# Fitting a Helical Minibinder to a YbjN Domain

A phenylalanine projects from a strand of the target, a YbjN domain-containing protein from Corynebacterium, at a site otherwise rich in threonines and aliphatic side chains. A 63-residue minibinder was modified step by step against this surface. All structures and binding outcomes described here were computed, and none was measured.

Target sequence: MAWFFNKKERPTAGPQLYPVTCEAVVSAIRAKGGDVHIDDAGFATTDVDGISVIIADSDNCVMLSVLTTADARIDDSPCDADRWVTAFNVNCIGPVMFTTTQPIDGHNATIVHADYRILGSPFALTEEQLTAEVVFGVNAVTEAIRGYIEGFDVGQSPWD

Starting binder: MSEPLRLAEEAERMLDEGVDPDEVYSEAVSALMDFNRDELDDDDGKEAIRRLQLIIFRALREL

Predicted starting complex, target first:
């Protein structure tokens, strides 16, 4: 049977596809029982075991982002955080980790980030696909930043 | 209102009023470093940390 030639008769009742928006991601988190706080500027956060995950629209995607400080007062070398992040990116599929560094009072202040982007426009997902992306992304960024915090706290480098 | 929450609200106001994002970022990062060093773990401290993290994120997007 040449089912390729019967494409015209399928799909007439496939699953509904929804644009990937910050509102859709927030709804998926709430459906899983998560609490989401939305500020006056429209940015959303959800707490996962004491880690705040930021949810925001960014161009053609929804970004899930976590961040923390490196100890800039004791560690005057941002290289340690950069090396940890580089080792993570080389060895792990995701999220993307990076640092941002700015001089404050003559010392470098470094923020460690973990970001996961759920592709949006022009892409659309079923409700189940969006939920899977959200669960994966939230776990990915929280596990990545927790790994940095725990490695830093015990004085271990991921590449030493 | 606690001092950590007051500092976080001040940084939010600065960003909302259009203060240079570089200045807001520097102020928010400095406060976050202090709060993390002091290991603030009460409800007000946790909320202040959440707000500062969001401010840092917002400020970076405007650079």
């Amino acid at each position: 049977m040449a089912w390729f030639f019967n494409k015209k008769e399928r799909p007439t009742a496939g699953p509904q596809l929804y644009p990937v928006t910050c509102e859709a991601v927030v709804s998926a988190i709430r459906a899983k029982g998560g609490d989401v706080h939305i500020d006056d500027a429209g940015f959303a956060t959800t707490d996962v075991d004491g880690i705040s995950v930021i949810i925001a629209d960014s161009d053609n995607c929804v970004m899930l982002s976590v961040l923390t400080t490196a100890d800039a007062r004791i560690d005057d070398s941002p290289c340690d955080a950069d090396r940890w992040v580089t080792a993570f990116n080389v060895n792990c599929i995701g999220p993307v980790m990076f640092t941002t560094t700015q001089p404050i009072d003559g010392h470098n202040a470094t923020i460690v980030h973990a970001d996961y982007r759920i592709l949006g426009s022009p892409f659309a997902l079923t409700e189940e696909q969006l939920t899977a992306e959200v669960v994966f992304g939230v776990n990915a960024v929280t596990e990545a930043i927790r790994g940095y915090i725990e490695g830093f706290d015990v004085g271990q480098s991921p590449w030493d | 209102m606690s001092e950590p929450l007051r500092l976080a609200e001040e940084a939010e106001r600065m960003l909302d009023e259009g203060v240079d994002p570089d200045e807001v970022y520097s102020e928010a990062v400095s406060a976050l470093m202090d709060f993390n060093r002091d290991e603030l773990d009460d409800d007000d401290g946790k909320e202040a940390i959440r707000r500062l993290q969001l401010i840092i994120f917002r400020a970076l997007r405007e650079l």

In the starting model, the binder's helix 3 lay across that phenylalanine, F43, and target residues T45, I54 and L67. Helix 2 covered target T69 and the region around Q102 and I104. Each step was made on the working design, the best obtained so far, and was compared with it.

## The two contact helices

In step 1, S30H + R58E left the binder's predicted hold on the target much looser. Histidine kept the serine's contact with target I104 and added a hydrogen bond to target D105, while glutamate, like arginine, lay against target F43. These contacts did not explain the loss, although repulsion from nearby target D39 may have contributed. The starting design was retained.

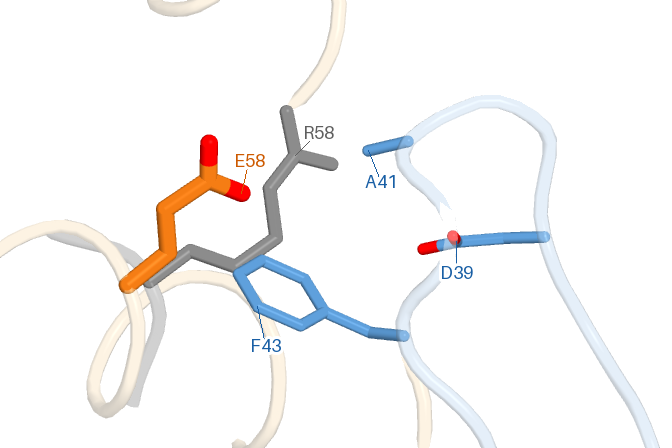
R58E beside target D39, A41 and F43, with the old side chain gray, the new one orange and target residues blue. In every panel, a dashed line is a polar contact in that particular model; only those that persist from model to model count as bonds in the text.

With L54V + L60Q in step 2, computed affinity climbed. On helix 3, the shorter valine still reached target F43 and I54, and glutamine stayed against target T100. Binder F57 gained contact with F43, perhaps because valine left room for the rings to meet. Both substitutions entered the working design.

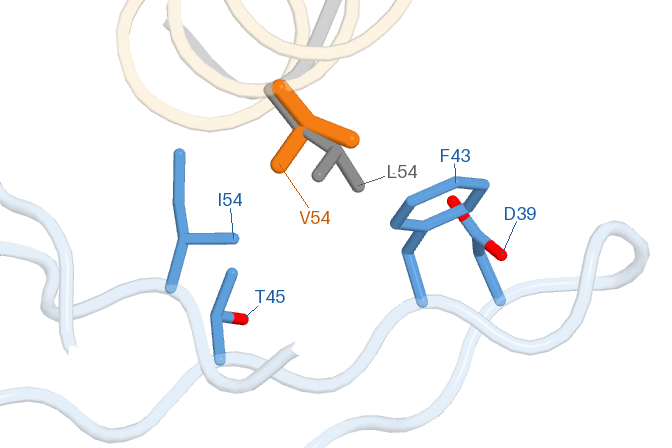
L54V among target D39, F43, T45 and I54.

Step 3, V29A + L32K, was predicted to give a far worse binder. On helix 2, valine had rested against target I104 and I111, and leucine against target T69. The variant could not be placed reliably, so its contacts were unknown. Shrinking one nonpolar side chain and charging another plausibly undermined this patch, and the pair was dropped.

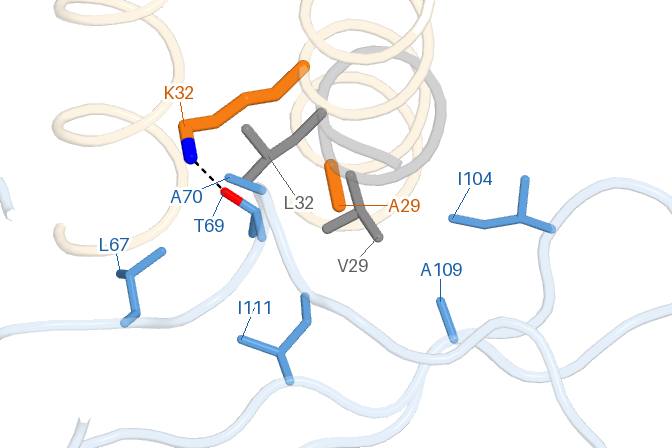
V29A + L32K near target T69, I104 and I111.

## Helix 3 and the strands beneath it

Step 4 introduced F57A + R61I, and the modelled grip loosened greatly. The binder's phenylalanine had spanned target F43, I54, A56, M63 and S65, whereas alanine only grazed I54 and L67. Isoleucine reached target F43 but could not replace the arginine's hydrogen bond to the backbone of target D57. Either loss could have been costly, and neither substitution was kept.

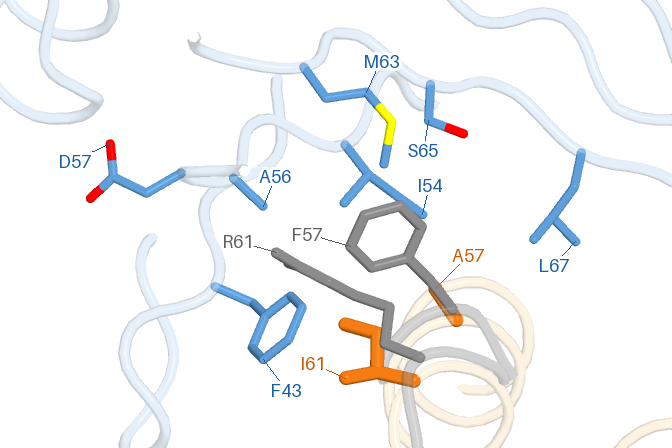
F57A + R61I with target F43, I54, A56, D57, M63 and S65.

In step 5, Q53L + F57L made the expected hold far weaker. Binder L53 still touched target L67 but lacked the amide that had bonded to its backbone. Binder L57 retained target F43, I54 and M63 while losing A56 and S65. Nonpolar character alone apparently could not replace the amide and the broad ring together, and the working design stood.

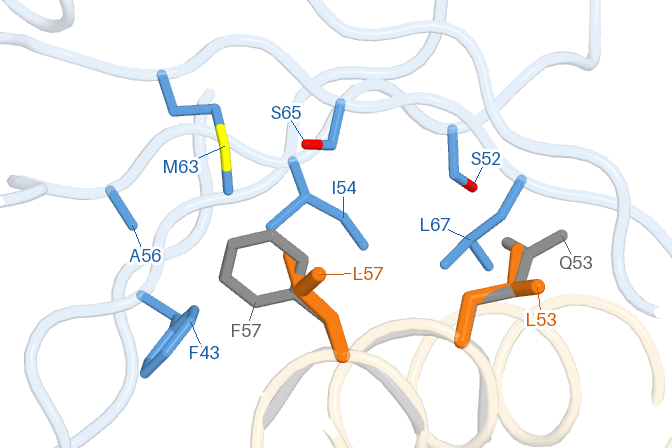
Q53L + F57L with target F43, I54, M63, S65 and L67.

With R50L + I56R in step 6, predicted affinity fell sharply. Binder R50 had formed hydrogen bonds to target H37 and T45, and binder I56 had leaned on target L67. No dependable binding arrangement emerged. Removing a polar anchor while placing a charge at a nonpolar contact offered a likely explanation, and the variant was discarded.

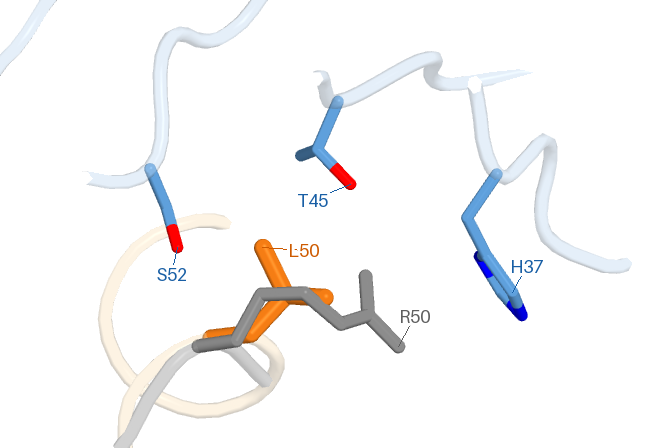
R50L, superimposed on the earlier design's pose, near target H37, T45 and S52.

Step 7, R58Q + R61Q, was computed to be a worse binder. Q58 preserved the contact with target F43, but Q61 lost the hydrogen bond to the backbone of target D57 and found no lasting partner. The lost bond, or the reduced positive charge near target aspartates, may have been responsible. Both arginines stayed.

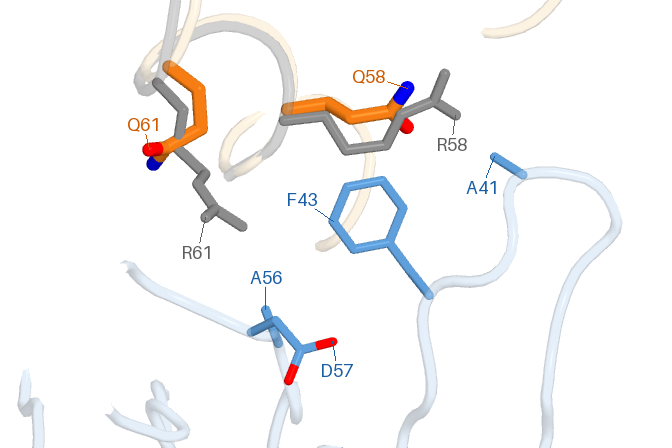
R58Q + R61Q beside target A41, F43, A56 and D57.

## The polar margins and their nonpolar neighbours

Step 8 altered the binder by R37M + R50Q, greatly loosening its predicted grip. Binder R37 had no stable partner at this stage, and methionine merely brushed target A72. On helix 3, Q50 kept a hydrogen bond to target T45 and touched S52, but lost target H37. The arginine's reach or charge may have mattered there, and the pair was rejected.

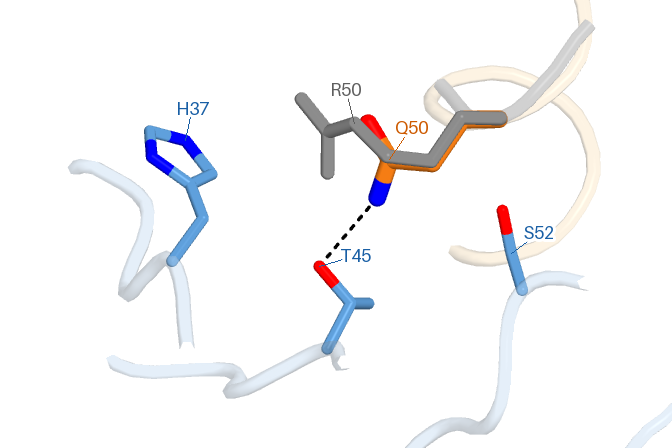
R50Q with target H37, T45 and S52.

In step 9, N36E + D38A left the modelled hold tighter. On helix 2, asparagine had bonded only to target T69. The longer glutamate formed hydrogen bonds with target T68 and T69, including the T69 backbone, and binder R37 gained a salt bridge to target D71. Position 38 made no persistent contact before or after, so glutamate was the likelier contributor, though it was not tested alone. Both substitutions were carried forward.

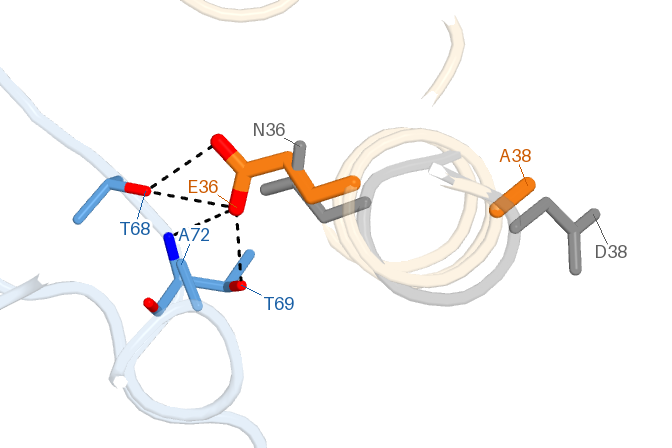
N36E + D38A near target T68, T69 and A72.

When L32H + V54K was made in step 10, computed affinity dropped steeply. Histidine added a hydrogen bond to target T69, but binder E36 lost its bond to that residue's backbone. Lysine left target F43 and I54 for a salt bridge with D39, and binder R50 lost its bond to target T45. The new polar contacts seemed to come at the expense of better ones, and the variant was set aside.

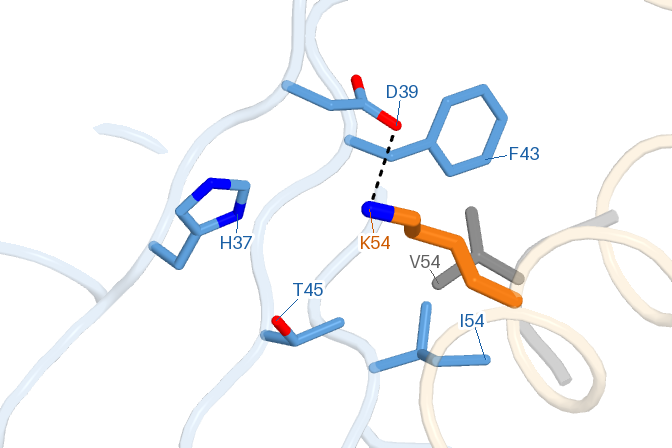
V54K among target D39, F43, T45 and I54.

Step 11, V54H + R58E, gave a much poorer predicted binder. Histidine kept the valine's contacts with target F43 and I54 and added A44, while glutamate remained against F43. Lost contacts therefore did not account for the result. A polar ring on a nonpolar patch, or an acid near target D39 as in step 1, may have been unfavorable. Neither was adopted.

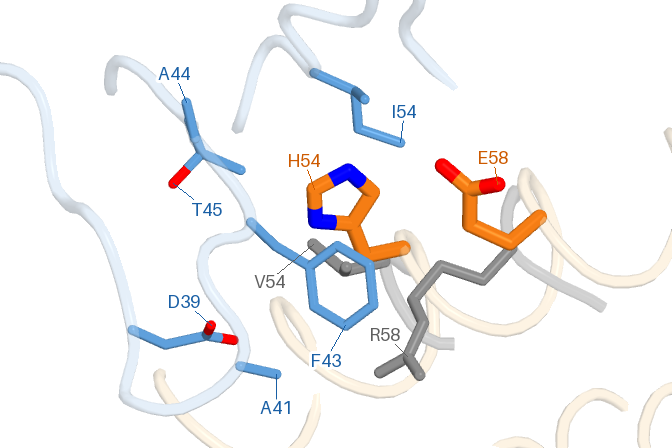
V54H + R58E with target D39, F43, A44 and I54.

Step 12 brought in E36A + R37M, and the expected grip slackened greatly. Alanine scarcely reached target T69 and made none of the glutamate's hydrogen bonds, while methionine gave up the salt bridge to target D71. The result suggested that the polar network formed in step 9 was valuable, and the working design kept it.

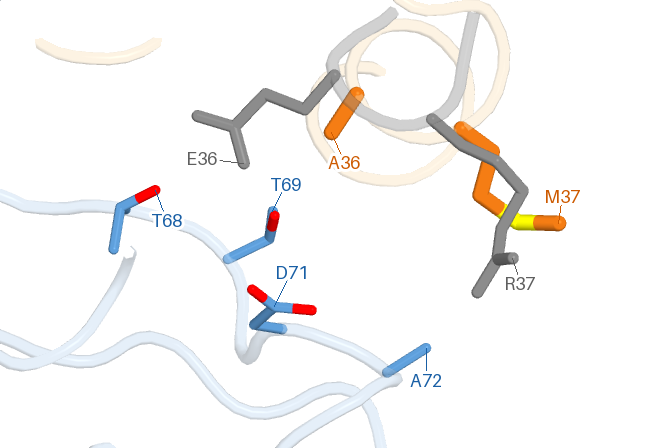
E36A + R37M beside target T68, T69, D71 and A72.

In step 13, R50S + R58M left the predicted hold looser. The short serine bonded to target S52 in place of T45. Methionine maintained contact with target F43, but binder R61 lost its bond to the backbone of target D57. Either these lost bonds or the removal of positive charge could have explained the decline, and the arginines were retained.

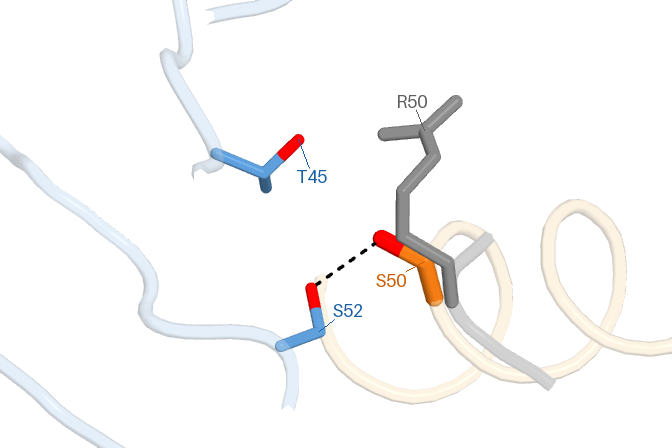
R50S with target T45 and S52.

## Helix 2 between target T69 and Q102

With M33F + V54A in step 14, modelled affinity declined. Phenylalanine kept the methionine's contacts with target T69 and A109 and added T110, but binder R37 lost its salt bridge to target D71. On helix 3, alanine lost target F43 and hardly met I54, suggesting that it was too small for the patch. The pair was not kept.

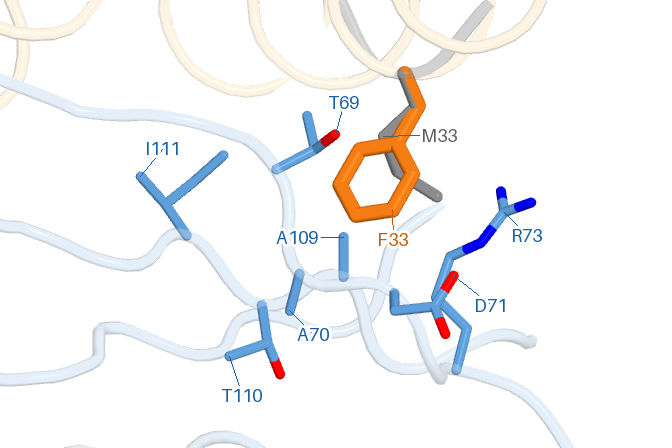
M33F among target T69, D71, A109 and T110.

Step 15, S30T + E36G, was predicted to bind far less well. Threonine, like serine, only skimmed target I104. Glycine abandoned the hydrogen bonds to target T68 and T69, and binder Y25 lost its bond to target T100. As in step 12, removal of the glutamate was the likely cause, perhaps compounded by glycine's tendency to destabilize helices. The working design was unchanged.

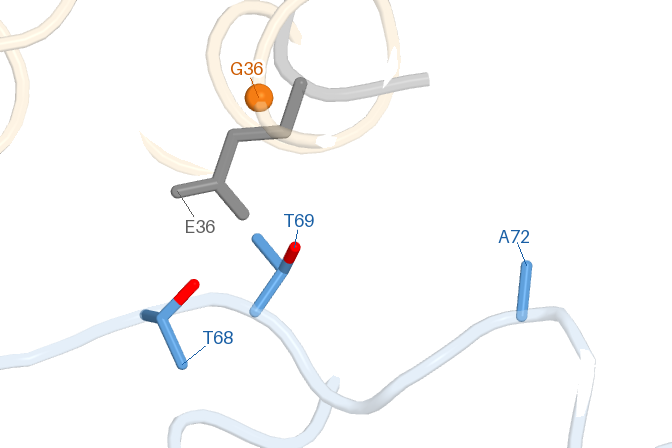
E36G near target T68, T69 and A72.

Step 16 altered the binder by Y25L + M33I, and its computed grip tightened. Leucine stayed against target Q102 without the tyrosine's hydrogen bond to T100. Isoleucine kept target T69 and exchanged A109 for D71. Binder S26 gained a hydrogen bond to the backbone of target P103, binder V29 reached Q102, and binder R37 traded its salt bridge with D71 for a backbone hydrogen bond. Helix 2 may thus have settled more favorably, and both substitutions joined the working design.

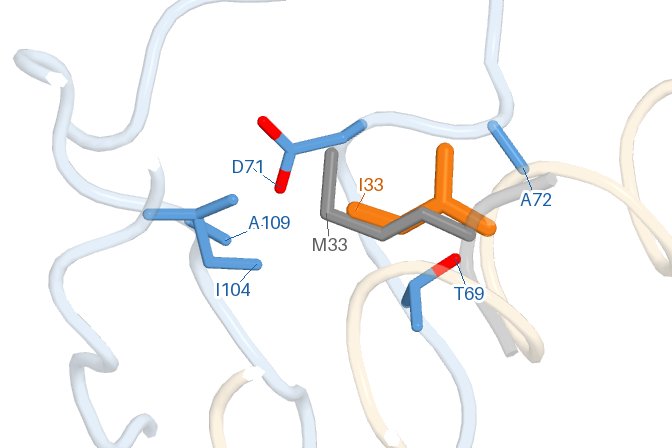
M33I among target T69, D71, I104 and A109.

In step 17, V29F + L32F left the predicted hold much looser. The rings touched more of the target, with binder F29 adding T100, T101 and A109, and binder F32 adding L67, T68 and I111. However, position 29 lost target I104, binder L25 lost Q102, and binder S26 lost its hydrogen bonds to Q102 and P103. The added bulk probably displaced this part of the helix, and the variant was discarded.

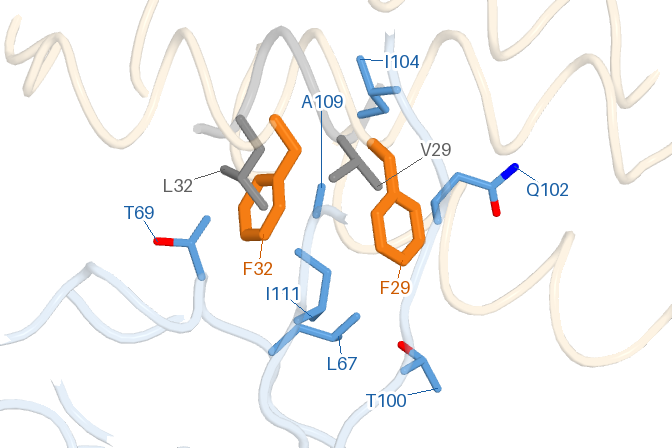
V29F + L32F with target L67, T69, Q102, I104 and I111.

## The assembled interface

The best design was the product of step 16, carrying Y25L + M33I + N36E + D38A + L54V + L60Q. It was predicted to bind far better than the starting design, and its interface was modelled with confidence.

Final binder: MSEPLRLAEEAERMLDEGVDPDEVLSEAVSALIDFERAELDDDDGKEAIRRLQVIIFRAQREL

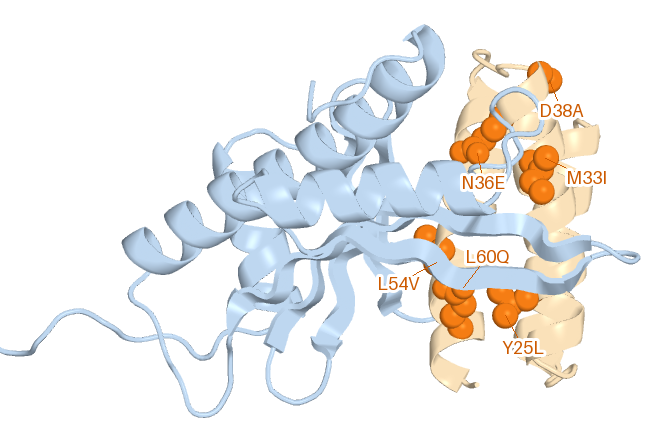
The final complex, with the target pale blue, the binder pale orange and side chains that differ from the start as orange spheres.

Because substitutions came in pairs, preferences at single positions remained inferences. On helix 3, the predictions favored a broad aromatic ring at binder position 57 and a compact valine at 54, together covering target F43 and I54. Around this centre they favored binder Q53 and I56 against target L67, R50 bonded to target H37 and T45, R58 against F43, and R61 bonded to the backbone of target D57. Glutamine was accommodated at 60, where it bonded to target T100.

On helix 2, the predictions favored moderately sized aliphatic side chains at 25, 29, 32 and 33, with room for binder S26 to bond to target Q102 and P103. They also favored glutamate at 36, which in the final model engaged target T68 and T69 and formed a salt bridge with R73. They disfavored pairs that shortened 36 or 57, replaced the arginines at 50, 58 or 61, put polar side chains at 32, 54 or 56, or crowded 29 and 32 with aromatic rings, even when new contacts appeared.